Mutating a small protein binder against an excisionase

A tryptophan, the only one in the chain, is the most distinctive residue of this site on excisionase from Bacillaceae. The site is mostly helical and mixes hydrophobic side chains with charged ones. Every structure here is computed, and every statement about binding is inferred from those structures rather than measured.

The target, which may be one domain of the protein: MILNELGKLYSVETVAELLDVEEQTIRKWIKEGKLKALKLAGTTLKVAETELERFVLQAFYQSSKGGK

The starting design, an 80-residue minibinder: MSTAEIAERIMESVKSKGFSGYESLEDAARFILEKLREYGISSKESIKEMIKAFRKLGKETGDKPFIAAITYKIKRILAQ

Here is the predicted structure of the unmutated complex.
Amino acid sequence: MILNELGKLYSVETVAELLDVEEQTIRKWIKEGKLKALKLAGTTLKVAETELERFVLQAFYQSSKGGK
Amino acid sequence: MSTAEIAERIMESVKSKGFSGYESLEDAARFILEKLREYGISSKESIKEMIKAFRKLGKETGDKPFIAAITYKIKRILAQ
């Protein structure tokens, strides 16, 4: 089931709160393609839980290696 | 001892433990939770206040991505 594989869907506001950054930063990352989002009902952006986990793990890995 | 001082000491301990790589994120988050318990910080509300202190420390030290990843994982563990 595609919905089960996506997990929970988060608003940009919730993602910003979870990552402790500004919403503008989340929107910038989505625009740049660094964080994938679903566009619902015209302009509503949602981030799948699985995509957020992928992004977080990549950020942690890059920081632990003195990353770029 | 202030929340800022506690946050600094805990983060120093995390870095001295040398958590790294993809598989270490949950271990680092659980290590921080245990250190918070040692300081008497174990309620969800008090941990949320400590997360604010970690965020502020991340801004000051330039460790924002590391702090963001760890606080995300802590929040996920608390939600279980």

The model cannot place this design reliably on the target. Mutations are always in the binder, and each mutant is built from the running best and compared with it.

1. The model suggests that P to E at position 65, in helix 4, leaves affinity higher than before. The binder now takes a defined position, in which E65 lies against the target's tryptophan, W29, hydrogen-bonds to it and forms a salt bridge with target K34. Glutamate plausibly supplies an anchor, and removing proline may also steady the helix. This mutant becomes the running best.

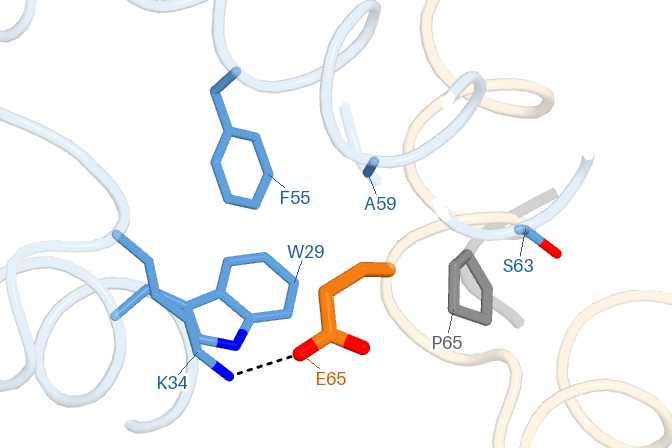
P to E at position 65 near target W29 and K34, with the old side chain gray, the new one orange and target residues blue. These views use one predicted model apiece and draw its polar contacts as dashes; a bond that most other predictions lack is treated as absent in the text.

2. If E to F at position 65 and F to L at position 66 are tested together, they should come out far behind the running best. The model no longer settles on a complex. Phenylalanine cannot reproduce the polar bonds of E65 to target W29 and K34, and leucine replaces a ring that rested against target F60 and S63. Either change could be responsible, and both are dropped.

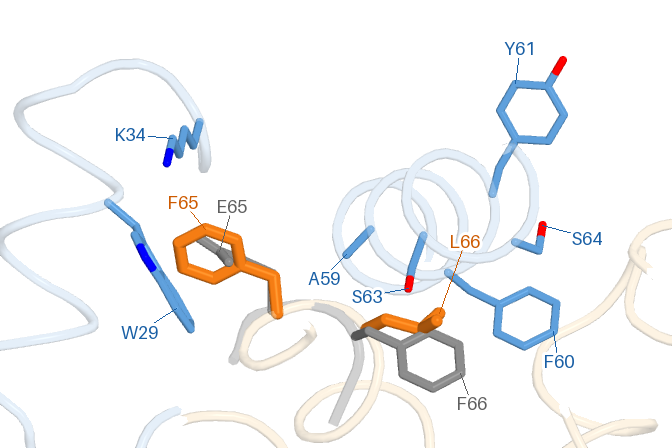
E to F at position 65 and F to L at position 66, overlaid on the earlier pose near target W29, K34 and F60.

3. Y to F at position 22, in a loop, seems to diminish predicted affinity. Y22 lay against target Y61, whereas F22, lacking the hydroxyl, finds no lasting partner. Binder F19 takes up contact with Y61, but binder K75 loses target L18, which suggests a wider shift. The running best stands.

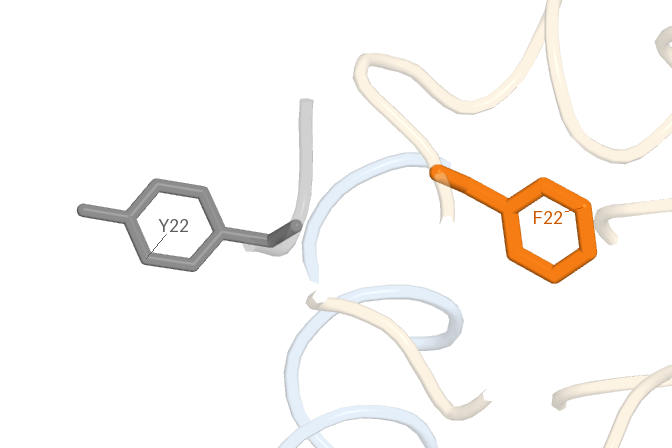
Y to F at position 22, with the old binder overlaid on the new pose and no target residue near enough to draw.

4. Pairing Y to F at position 22 with K to E at position 64, in helix 4, improves predicted binding. F22 only grazes target F60, while binder F19 gains target S64. K64 hydrogen-bonded to target T25, and E64 merely brushes T25 and W29. Since the mutation at 22 lost ground alone, the gain points to E64. Its contacts do not explain this, though an acid may suit the neighborhood of target K28 and K34. Both mutations are carried forward.

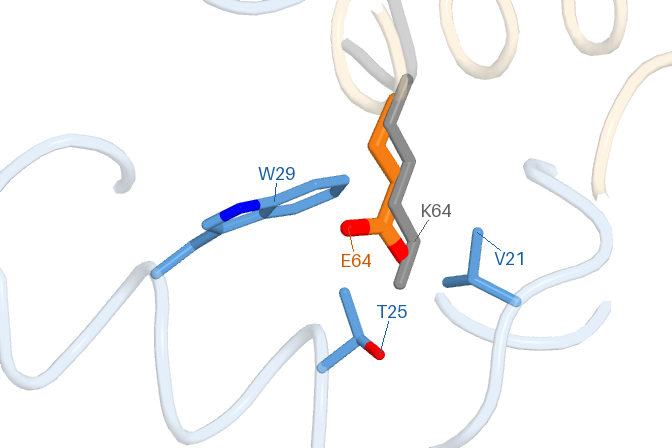
K to E at position 64, beside target V21, T25 and W29.

5. The model suggests that E to G at position 64 with K to R at position 75, both in helix 4, leaves affinity far lower than before. No dependable binding mode remains. K75 hydrogen-bonded to the backbone of target E17 and formed a salt bridge with target D20. Arginine keeps the charge but changes its geometry, and glycine may loosen the helix. The effects cannot be separated, and neither mutation is kept.

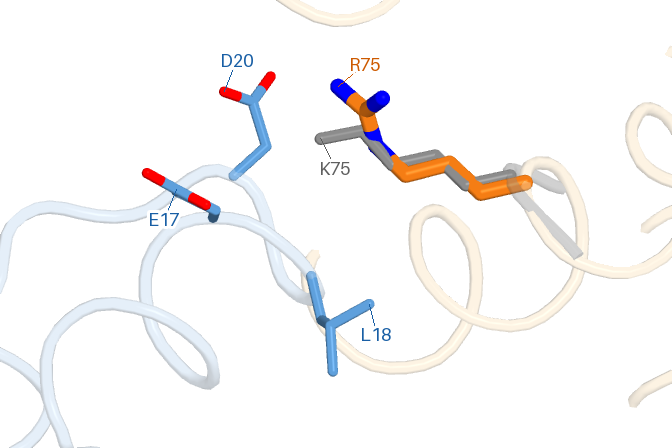
K to R at position 75, beside target E17, L18 and D20.

6. If A to V at position 68 and I to M at position 70, both in helix 4, are tested, they should fall far behind the running best. V68 still meets target L19 and W29, and M70 still meets target F60, but binder E65 no longer lies against W29. Extra bulk may displace the helix, although the contacts change little for so large a loss. Both are discarded.

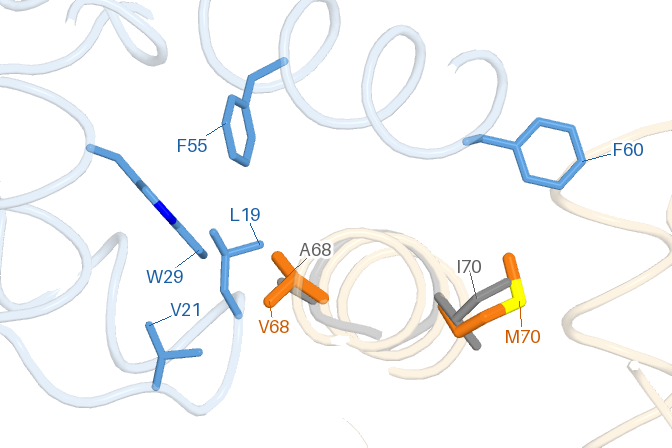
A to V at position 68 and I to M at position 70, near target L19, W29 and F60.

7. T to L at position 71, in helix 4, seems to weaken modelled binding. Threonine touched target L19, but the larger leucine holds no consistent contact. Binder A68 also loses L19, while binder R55 gains target D20. A more hydrophobic side chain evidently need not fit better, and T71 stays.

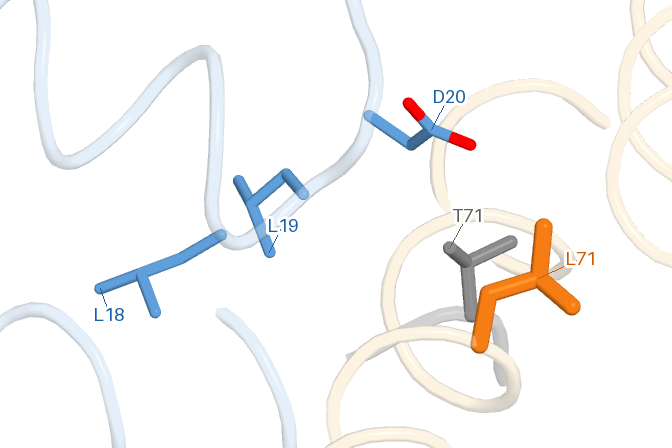
T to L at position 71, beside target L18, L19 and D20.

8. With F to Y at position 19, in a loop, predicted binding holds about level. Both rings rest against target S64, and the added hydroxyl appears to find no partner. The running best is unchanged.

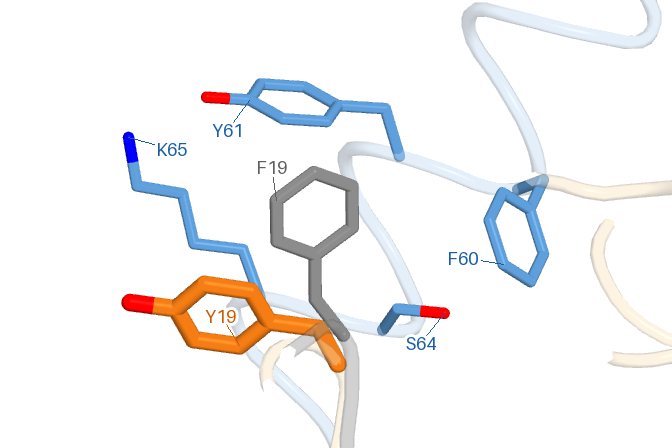
F to Y at position 19, near target F60, Y61 and S64.

9. The model suggests that F to M at position 19 with F to A at position 66 lowers affinity. M19 keeps target S64 and adds F60 and Y61, and binder F22 also settles against F60. However, A66 gives up the ring's contact with F60 and only skims target A59 and S63. Binder E65 also comes near target E32, a like charge. The costs presumably outweigh the gains, and the pair is set aside.

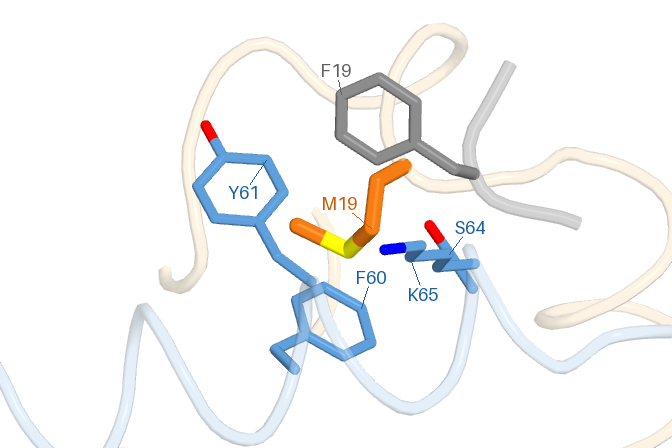
F to M at position 19, near target F60, Y61 and S64.

10. If F to G at position 66 is tested alone, it should trail the running best. Like alanine, glycine leaves target F60 and scarcely reaches A59 and S63. Binder E65 regains a hydrogen bond to target W29, but binder T71 loses target L19. The ring probably supplies surface that small residues cannot, so F66 stays.

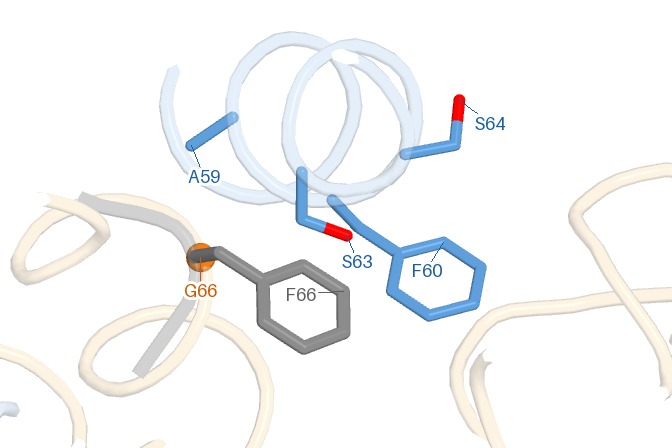
F to G at position 66, beside target A59, F60 and S63.

11. A to V at position 68, now alone, seems to reduce predicted affinity. Valine keeps target L19 but trades W29 for V21. Binder I51, T71 and Y72 lose target D20, L19 and L52, respectively, as though the branched side chain wedges the surfaces apart. The loss is milder than in mutant 6, suggesting that M70 added to the cost there. A68 is retained.

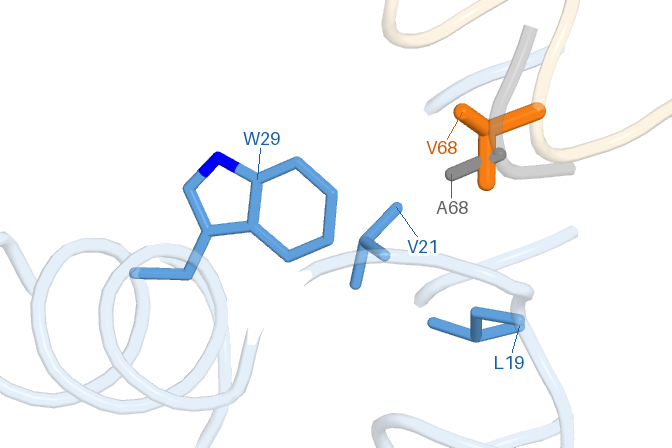
A to V at position 68, among target L19, V21 and W29.

12. For E to A at position 65, the prediction is that binding worsens greatly. Glutamate lay along target W29 and K34 and paired with the lysine's charge, whereas alanine makes only faint contact with W29 and A59. This single mutation supports the idea that the glutamate side chain matters, beyond simply replacing proline. E65 remains.

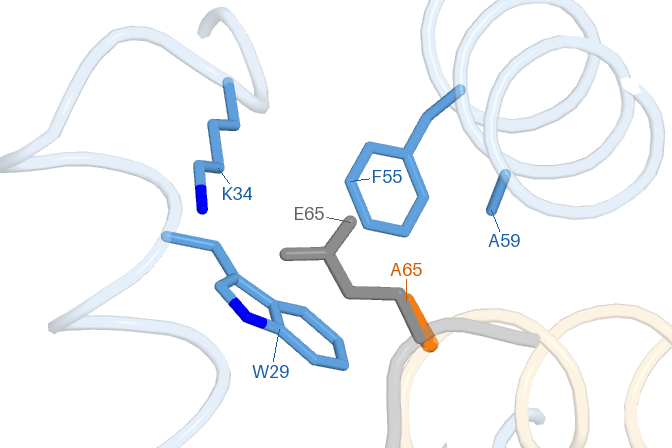
E to A at position 65, beside target W29, K34 and A59.

13. The model suggests that E to Q at position 65 with Y to Q at position 72, in helix 4, leaves affinity far lower. The binder's placement becomes uncertain. Q65 cannot form the salt bridge with target K34. Q72 lacks the ring that lay among target L19, L52, E53 and V56, and the hydroxyl suited to the hydrogen bond with E53. Either loss might suffice, and neither mutation is kept.

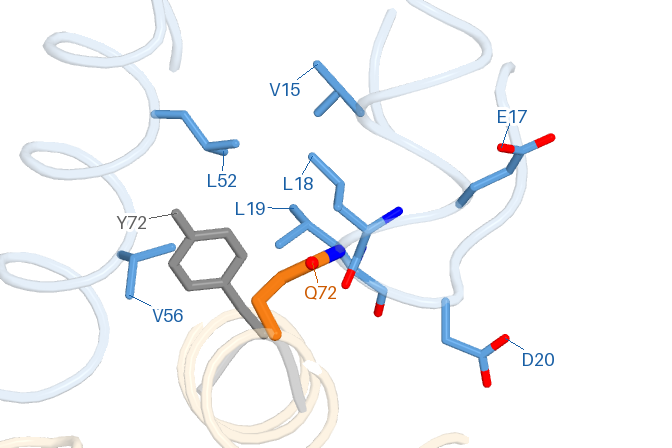
Y to Q at position 72, overlaid on the earlier pose near target L19, L52 and V56.

14. If I to Y at position 51, in helix 3, and A to M at position 69, in helix 4, are tested, they should finish far behind the running best. The model finds no convincing arrangement. I51 touched target D20 and A69 sat against target V56. Both replacements are larger, so crowding at either is plausible. The running best stands.

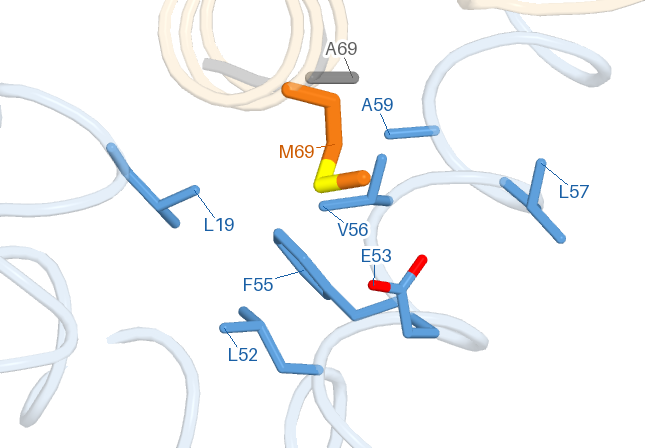
A to M at position 69, overlaid on the earlier pose near target E53, V56 and L57.

15. E to D at both positions 64 and 65 seems to diminish predicted affinity sharply. The complex is no longer well defined, although charge is conserved. The shorter D65 may fail to span target W29 and reach K34, and aspartate also favors helices less than glutamate. D64, replacing a residue with only glancing contacts, may contribute too. Both glutamates stay.

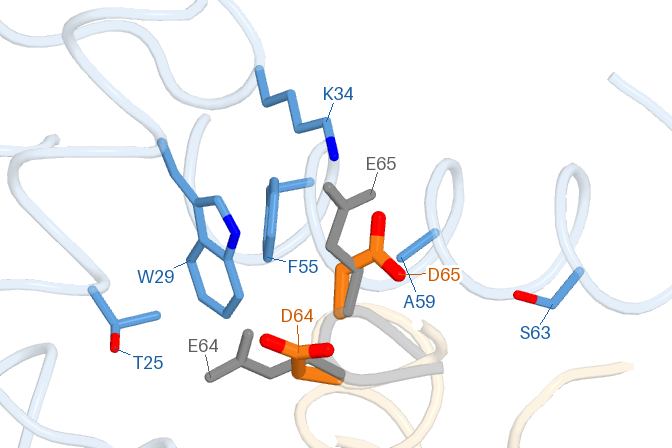
E to D at positions 64 and 65, near target T25, W29 and K34.

16. With S to K at position 13, in helix 1, and F to P at position 19, predicted binding improves. Neither residue at 13 keeps contact with the target. P19 exchanges target S64 for the aromatic F60 and Y61, while binder R55 gains target D20 and binder A69 gains F60. Proline may stiffen the loop against those rings, but neither mutation is tried alone, so the credit belongs to the pair. Both are carried forward.

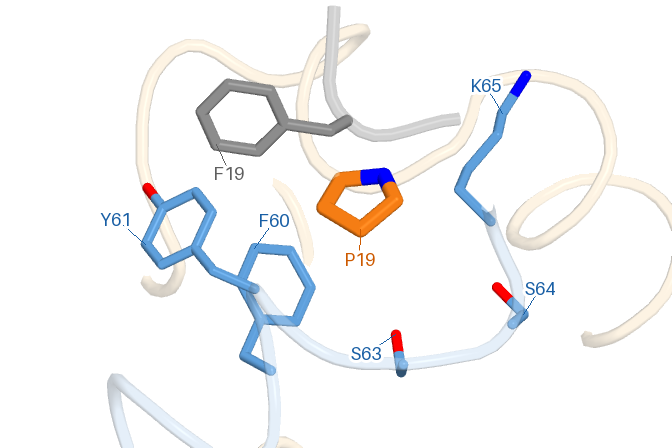
F to P at position 19, near target F60, Y61 and S64.

Mutant 16 is the best design overall, with a confidently modelled interface and predicted binding far better than the start. It carries K13, P19, F22, E64 and E65.

Its sequence: MSTAEIAERIMEKVKSKGPSGFESLEDAARFILEKLREYGISSKESIKEMIKAFRKLGKETGDEEFIAAITYKIKRILAQ

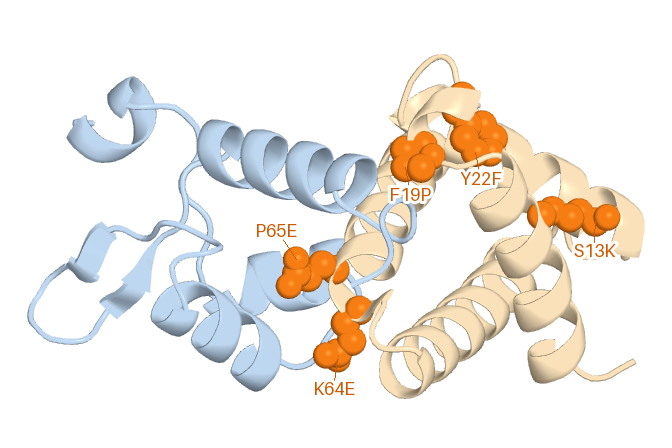
The whole final complex, with the target pale blue, the binder pale orange and side chains that differ from the start as orange spheres.

The predictions favor a binder whose helix 4 carries most of the interface. The clearest preference is a glutamate at 65, long enough to lie along target W29 and pair with K34. They also favor glutamate over lysine at 64, a small alanine at 68 against target L19 and W29, threonine over leucine at 71, and a large ring at 66. That ring joins binder P19, L25, A28, A69 and I70 around target F60.

Binder Y72 covers the hydrophobic patch of target L18, L19, L52 and V56 and hydrogen-bonds to E53. Basic residues meet the acidic rim: binder R55 pairs with target D20, R76 pairs with E49, and K75 bonds to the backbone of E17. These positions were never mutated singly, so their individual worth is less certain. Position 19 appears more tolerant.

The predictions disfavor shortening or neutralizing E65, shrinking F66, and adding bulk at 68 or 71, where the helix seems to need a close approach to the target.